# Side-chain swaps in a nanobody against a Flavobacteriales thioesterase

Target thioesterase: MSFVYHANYVKYFEMGRISWLRNLGFSYKEMEEQGILLPVIELKINFRQSARFDDELTLLTKLIKKPSYTIEFKYEIFKKEEIITFGYTKLIFIKSSNNKPIRCPLNILEAINLEP

Starting nanobody (VHH): QVQLVESGGGSVQAGGSLRLSCAASGSDYIIWYRGWFRQAPGKEREGVAALISRRGNTYYADSVKGRFTVSLDNAKNTVYLQMNSLKPEDTALYYCAASEWNVNNPGPPPGVKYWGQGTQVTVSA

In silico complex, binder last:
Amino acid sequence: MSFVYHANYVKYFEMGRISWLRNLGFSYKEMEEQGILLPVIELKINFRQSARFDDELTLLTKLIKKPSYTIEFKYEIFKKEEIITFGYTKLIFIKSSNNKPIRCPLNILEAINLEP
Amino acid sequence: QVQLVESGGGSVQAGGSLRLSCAASGSDYIIWYRGWFRQAPGKEREGVAALISRRGNTYYADSVKGRFTVSLDNAKNTVYLQMNSLKPEDTALYYCAASEWNVNNPGPPPGVKYWGQGTQVTVSA
């Protein structure tokens, strides 16, 4: 396949938010092992240009606002200096033992507040 | 919206030192990238040094490694560039830059959203 299939951008967004959490010091895997799940409940994607699988792409991930029961991310994907796709996800914190929503863990909130 | 104010530029003799400061204000967002760029007359703007992630990862251009150090004072929301062993080729307008976007690659991100006005550094032979 010479072009990136549209659904593959969803996987790129996931890689971005996993990296975002890891850069705050939180392993997504360790959160799941501690019984905290973070499923996507909203997804928006806008395609500006196509890309090939061999293209080098840069993924940017940004937190939109302070998390509550949900956490919201924006994404931009660049080929060199040109934006080719942008998107949005909303995720919800779920306790795996009972599948009920929970608030964003306090240690994550504290890590967010340590930046300006 | 983030506002960036640079200070600390000036003229020094080769071998001297300067410390640039960049104070940030007005942010409701996490700032992941804080860096310094420079532009000499007739040349393209180039990345000099940056704090790339909250875990302390840094970037330095090859031309400044070992001479320049970037650091952050969280209490003052200020990033610094300590410039030692300055050379005439370091003469340039130095810009502070910031981005709230997390980048999964080293180096300056595309689409840096916030720039300071620049502070002149002049190094005489």

The site combines a helical patch, including target W20, N23 and L24, with a strand surface that includes T58 to K62 and K74 to E76. In the starting model, the nanobody's CDR1 and CDR2 meet the helical patch, while CDR3 lies mainly across the strands. Numbering is sequential along each chain and follows no antibody scheme.

All structures and effects here come from computation, not experiment. Each candidate is compared with the parent sequence, meaning the best design at that point.

## I30D and N105L

As a result of I30D and N105L, predicted affinity decreases. In the parent, binder I30 rests against target W20 and I112, and binder N105 hydrogen-bonds to target T58. The candidate cannot be placed reliably. A charge beside a nonpolar patch could be costly, as could a lost hydrogen bond, but the effects cannot be separated.

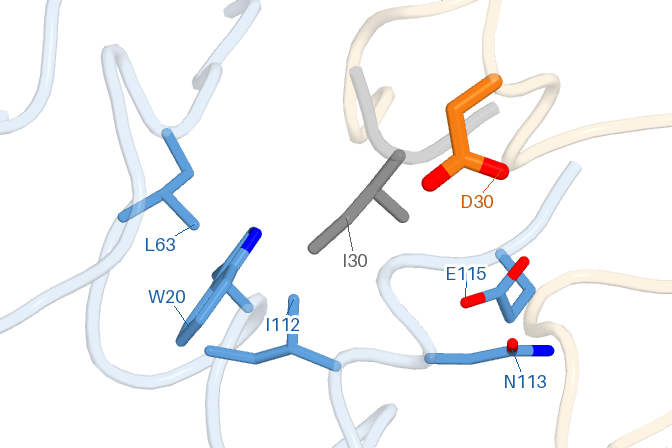
I30D near target W20 and I112, with the old side chain in gray, the new one in orange and target residues in blue. Throughout, dashed lines are the polar contacts of just the one model drawn; only those that persist from model to model count as bonds in the text.

## G111D

Once G111D is introduced, binding is expected to fall far below that of the parent sequence. Binder G111 only grazes target E81, and the candidate has no dependable bound model. Repulsion between aspartate and this acidic part of the target is a plausible cause.

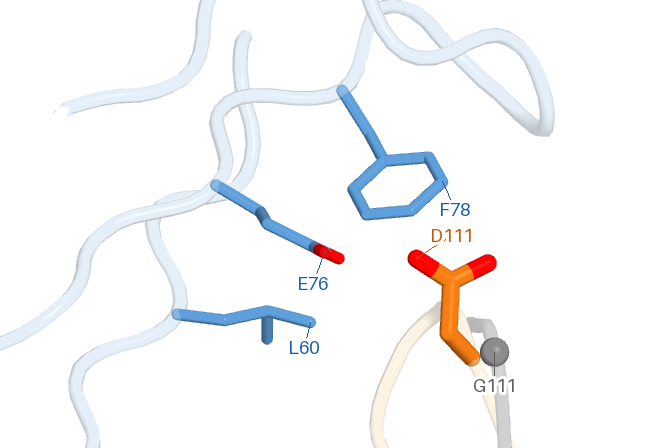
G111D, laid onto the parent's pose, with target L60, E76 and F78.

## R34T and W101Q

With R34T and W101Q, modelled binding comes out much weaker. Binder R34 has no persistent partner, whereas binder W101 spreads over target L60 to K62 and K74 to E76. The new arrangement is uncertain. Glutamine probably cannot replace the broad indole surface, although R34T may also contribute.

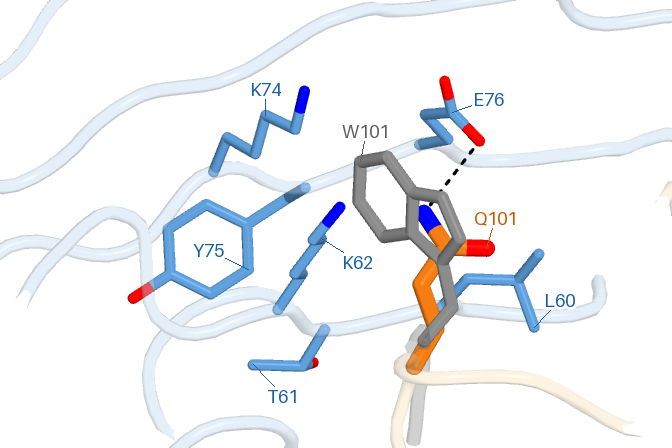
W101Q with target L60 to K62 and K74 to E76.

## E100Y

As a result of E100Y, computed affinity drops. Binder E100 lies against target K62 and forms a salt bridge with it. Tyrosine removes the charge and adds bulk, but without a trustworthy model it is unclear which matters. The starting design remains the parent.

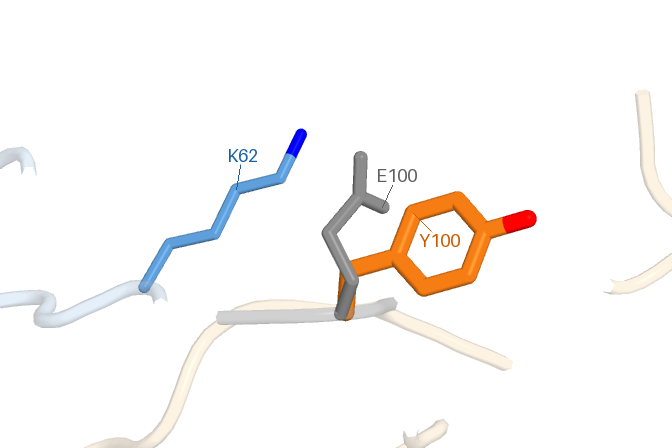
E100Y beside target K62.

## V103T and K113D

Once V103T and K113D are made, binding is expected to increase relative to the parent. Binder T103 keeps valine's contact with target L60 and adds a hydrogen bond to the L59 backbone. Binder D113 forms a salt bridge with target K62, where the old lysine had no lasting partner. Either polar interaction could explain the gain.

Elsewhere, binder Y29 reaches target K65, binder N104 hydrogen-bonds to target N23, and binder P110 meets target L60, while binder I30 leaves target I112. Both swaps are carried forward.

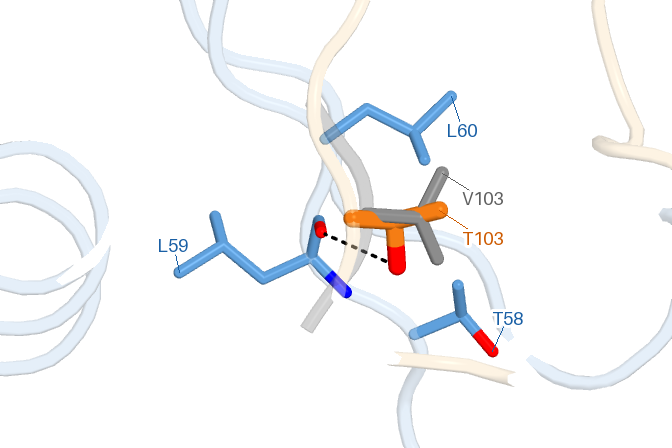
V103T with target T58, L59 and L60.

## I31E

With I31E, predicted binding comes out far weaker than for the parent sequence. Binder I31 only brushes target E115, and the candidate's placement is unreliable. So light a contact does not explain the loss, though glutamate might repel E115 or disturb the shape of CDR1.

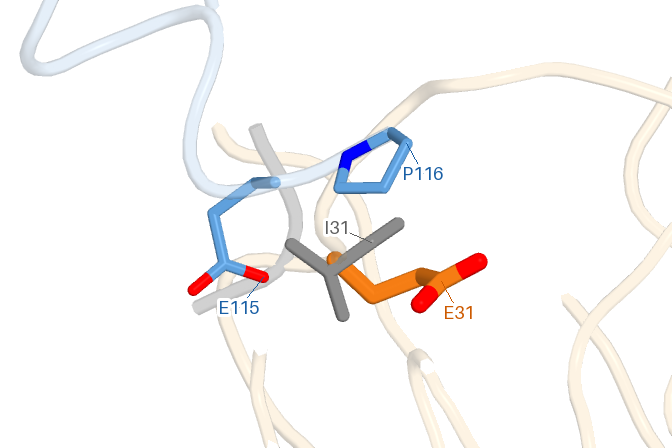
I31E, laid onto the parent's pose, with target E115 and P116.

## S27G

After S27G, predicted affinity holds. Binder S27 has marginal contact with target P116, and glycine has no consistent contact, so this side chain appears to contribute little. The parent is unchanged.

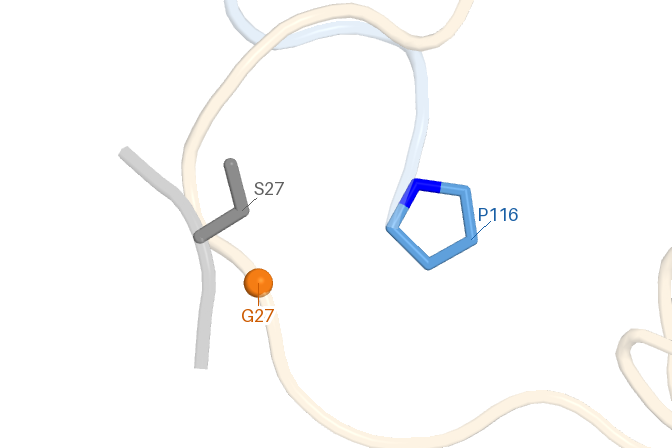
S27G near target P116.

## N104G

Once N104G is considered, binding is expected to decrease. Binder N104 hydrogen-bonds to target S19 and N23 in this parent, while glycine scarcely reaches them. The bonds from binder T103 to the target L59 backbone and from binder N105 to target T58 also disappear. Glycine may both remove a polar anchor and loosen the loop, and N104 stays.

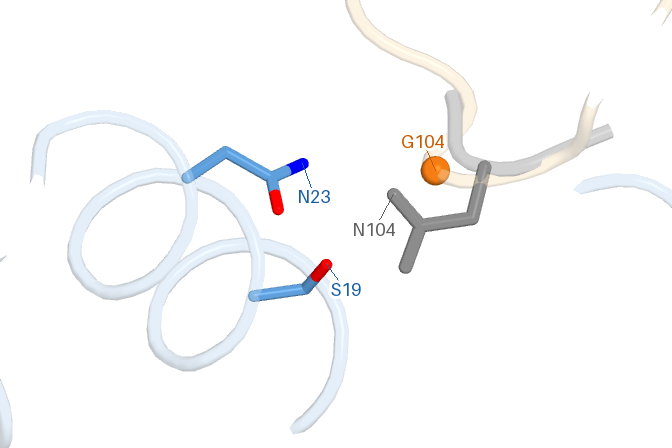
N104G with target S19 and N23.

## R55N

With R55N, computed binding comes out much weaker. Binder R55, in CDR2, hydrogen-bonds to the backbone of target R22. The candidate yields no reliable complex, so the contacts cannot show whether the cost comes from losing arginine or from introducing asparagine.

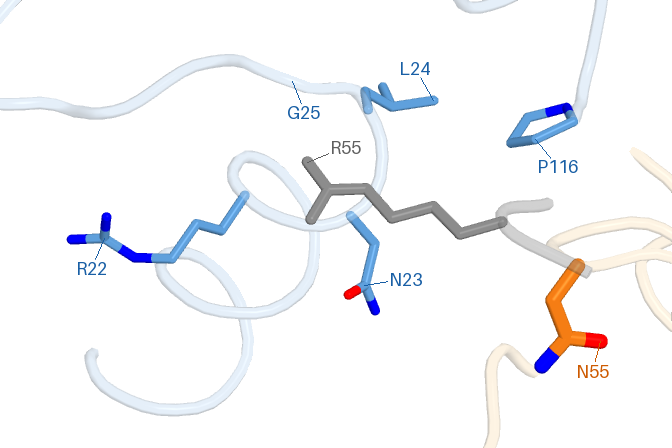
R55N near target R22, N23, L24 and G25.

## G111R

As a result of G111R, predicted affinity increases. Binder G111 has no regular contact in this parent, but arginine lies along target E76 and forms a salt bridge with it. Together with the large loss for aspartate, this suggests that the position faces a negative surface and benefits from a positive charge. R111 joins the parent sequence.

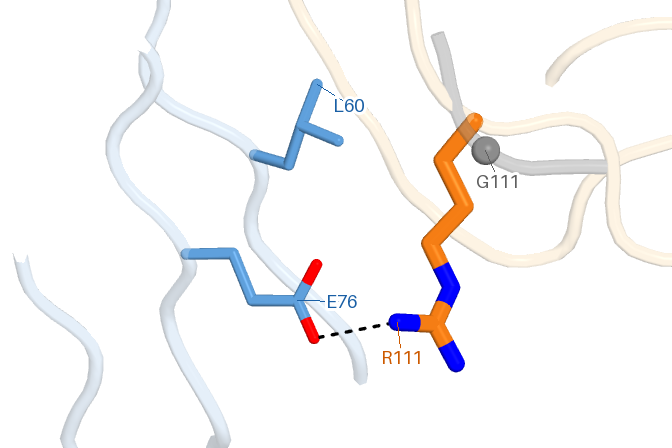
G111R with target L60 and E76.

## R34M

Once R34M is made, binding is expected to stay level with the parent. Neither side chain engages the target consistently, although binder R54 gains contact with target L114. This tolerance points toward W101Q as the cause of the earlier paired loss, but does not establish that threonine is harmless here. R34 is retained.

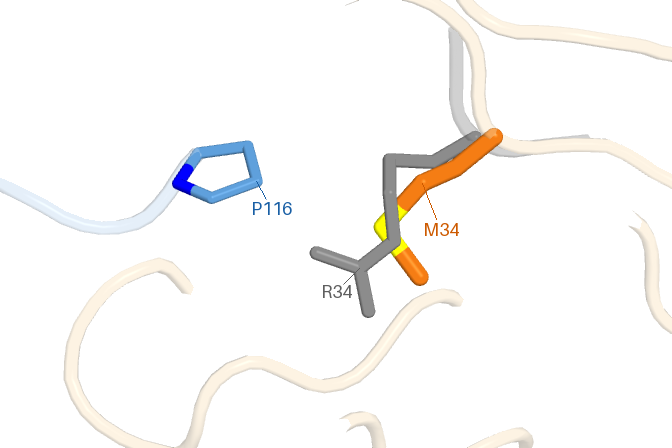
R34M with target P116.

## R55A and E100H

With R55A and E100H, modelled binding comes out about equal to the parent's. Binder A55 gives up arginine's contact with target N23, and binder H100 stays against target K62 without the salt bridge. A new backbone hydrogen bond between binder I30 and target I112 may compensate. Neither original side chain seems indispensable in this setting, but the swaps are not adopted.

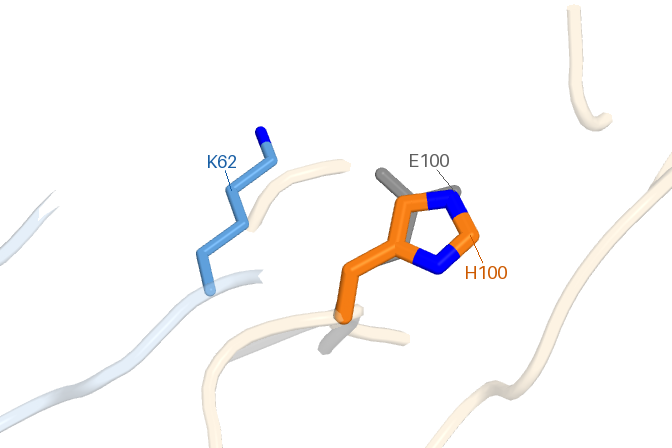
E100H beside target K62.

## R55Q

Following R55Q, computed affinity holds, and the parent stands. Binder R55 rests on target N23, while glutamine only skims R22 and N23. Binder Y29 gains target K66 but loses its packing and hydrogen bond with target I64. Since glutamine and, in a pair, alanine are tolerated, the R55N loss may be specific to asparagine or to the earlier parent, which lacked R111.

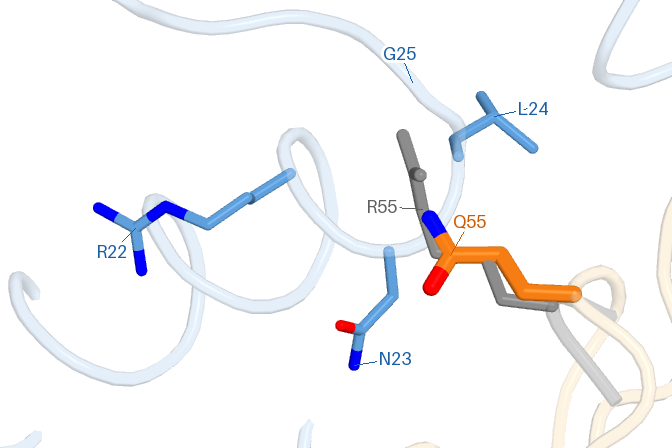
R55Q near target R22, N23, L24 and G25.

## N102L

Once N102L is introduced, binding is expected to increase. Binder L102 preserves the contact with target W20 and the backbone hydrogen bond to target T61, and it trades a hydrogen bond to target N23 for packing against that residue. Binder R111 also gains target F78.

The gain comes despite lost hydrogen bonds from binder T103 to the target L59 backbone and from binder N104 to target S19 and N23. A nonpolar side chain apparently suits the space beside W20 better than an amide does. L102 is carried forward.

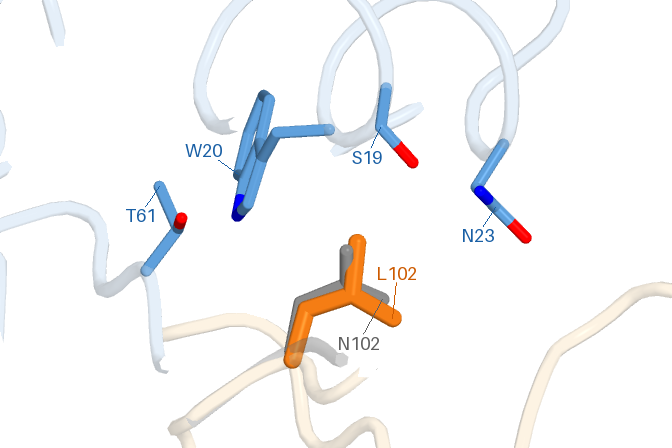
N102L with target S19, W20, N23 and T61.

## T103S

With T103S, predicted binding comes out stronger than for the parent sequence. Both threonine and serine make only glancing contact with target T58, L59 and L60, and binder R111 loses target F78. The contacts do not explain the gain, though an unbranched side chain might let the loop settle more easily. S103 enters the parent.

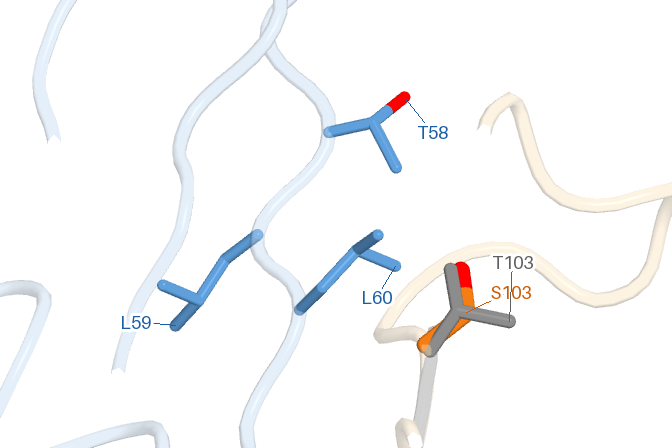
T103S with target T58, L59 and L60.

## W32Y

As a result of W32Y, predicted affinity decreases. Binder W32 covers target W20, N23 and L24. Tyrosine keeps W20 and N23 and adds a hydrogen bond to the W20 backbone, but gives up L24. Binder R54 also loses its bond to the target A111 backbone, while binder L102 and N105 gain packing with target S19 and T58, respectively. The larger ring seems to cover this helix better, and W32 stays.

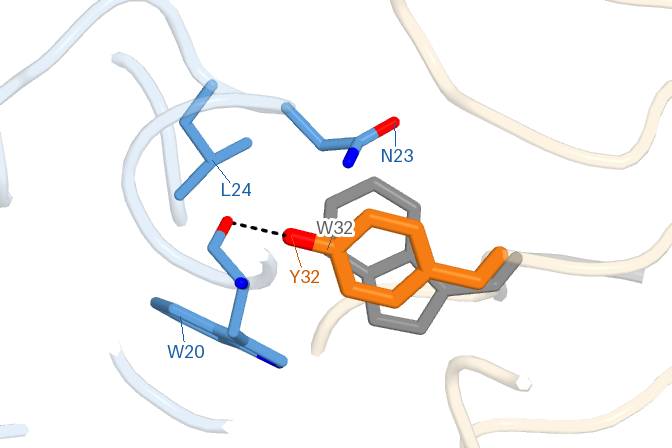
W32Y with target W20, N23 and L24.

## N105V

Once N105V is considered, binding is expected to stay level. Binder N105 hydrogen-bonds to target T58, and valine sits against the same residue. Threonine offers both a hydroxyl and a methyl group, which may let it accept either partner. The parent keeps N105.

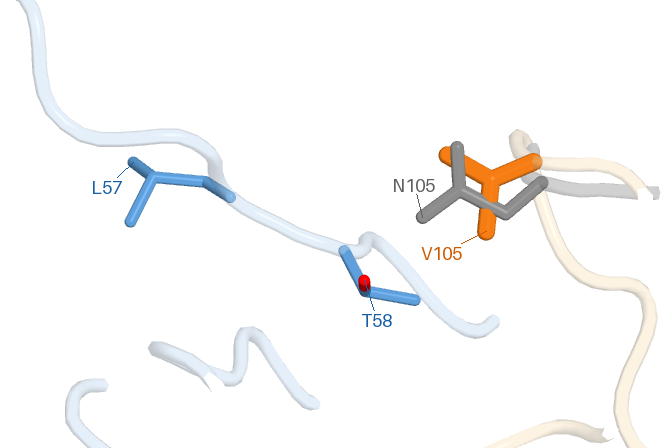
N105V with target L57 and T58.

## N104G and P110F

With N104G and P110F, modelled binding comes out weaker. In this parent, binder N104 lies against target T58 and L59 and bonds to the L59 backbone through both its main chain and its side chain. Glycine keeps only the main-chain bond.

Binder P110 nestles against target T58, L60 and F78, whereas phenylalanine finds no stable contact. Binder N105 gains packing with target T58. Both swaps remove interactions, so neither can be blamed alone, and neither is kept.

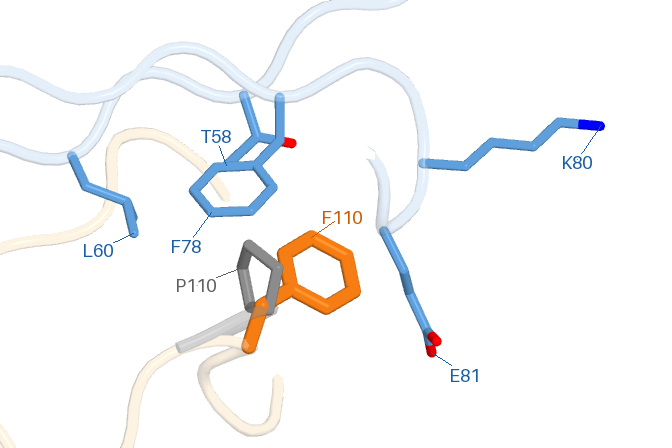
P110F with target T58, L60, F78, K80 and E81.

## The design with N102L, V103S, G111R and K113D

The best design overall is: QVQLVESGGGSVQAGGSLRLSCAASGSDYIIWYRGWFRQAPGKEREGVAALISRRGNTYYADSVKGRFTVSLDNAKNTVYLQMNSLKPEDTALYYCAASEWLSNNPGPPPRVDYWGQGTQVTVSA

It is predicted to bind far more strongly than the starting nanobody, and its interface is modelled with confidence. Position 103 reaches serine by way of threonine.

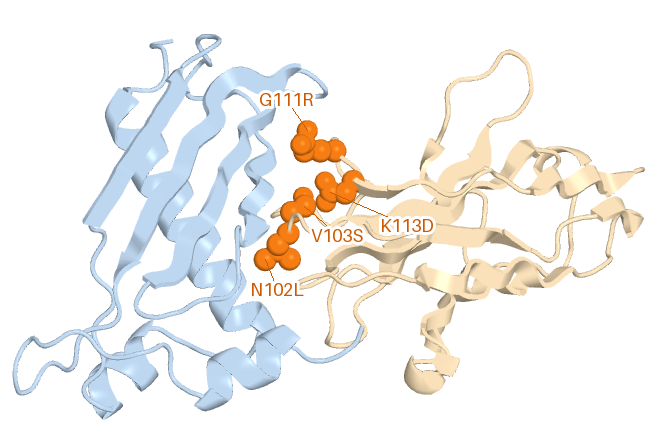
The final complex, with the target in pale blue, the binder in pale orange and the side chains that differ from the start as orange spheres.

## What this target wants from a binder

On the helix bearing target W20, N23 and L24, the predictions favor broad nonpolar coverage, supplied by binder I30, W32 and L102. Leucine is preferred to asparagine at 102 and tryptophan to tyrosine at 32, even though each alternative offers a side-chain hydrogen bond.

On the strands, they favor a large aromatic at binder 101, backbone pairing from 102 and 104, a small serine at 103 and asparagine at 104. Binder P110 fits compactly here, and arginine at 111 complements target E76. Acidic residues at binder 100 and 113 are compatible with target K62, but the evidence is weaker: E100 can be replaced in a paired swap, and D113 is never tested alone, nor is its salt bridge among the final contacts. Binder positions 27, 34 and 105 each tolerate a swap.

The predictions argue against acidic residues at binder 31 and 111, asparagine at 55, tyrosine at 100 and glycine at 104. I30D, W101Q and P110F also call for caution, although each is seen only alongside another swap.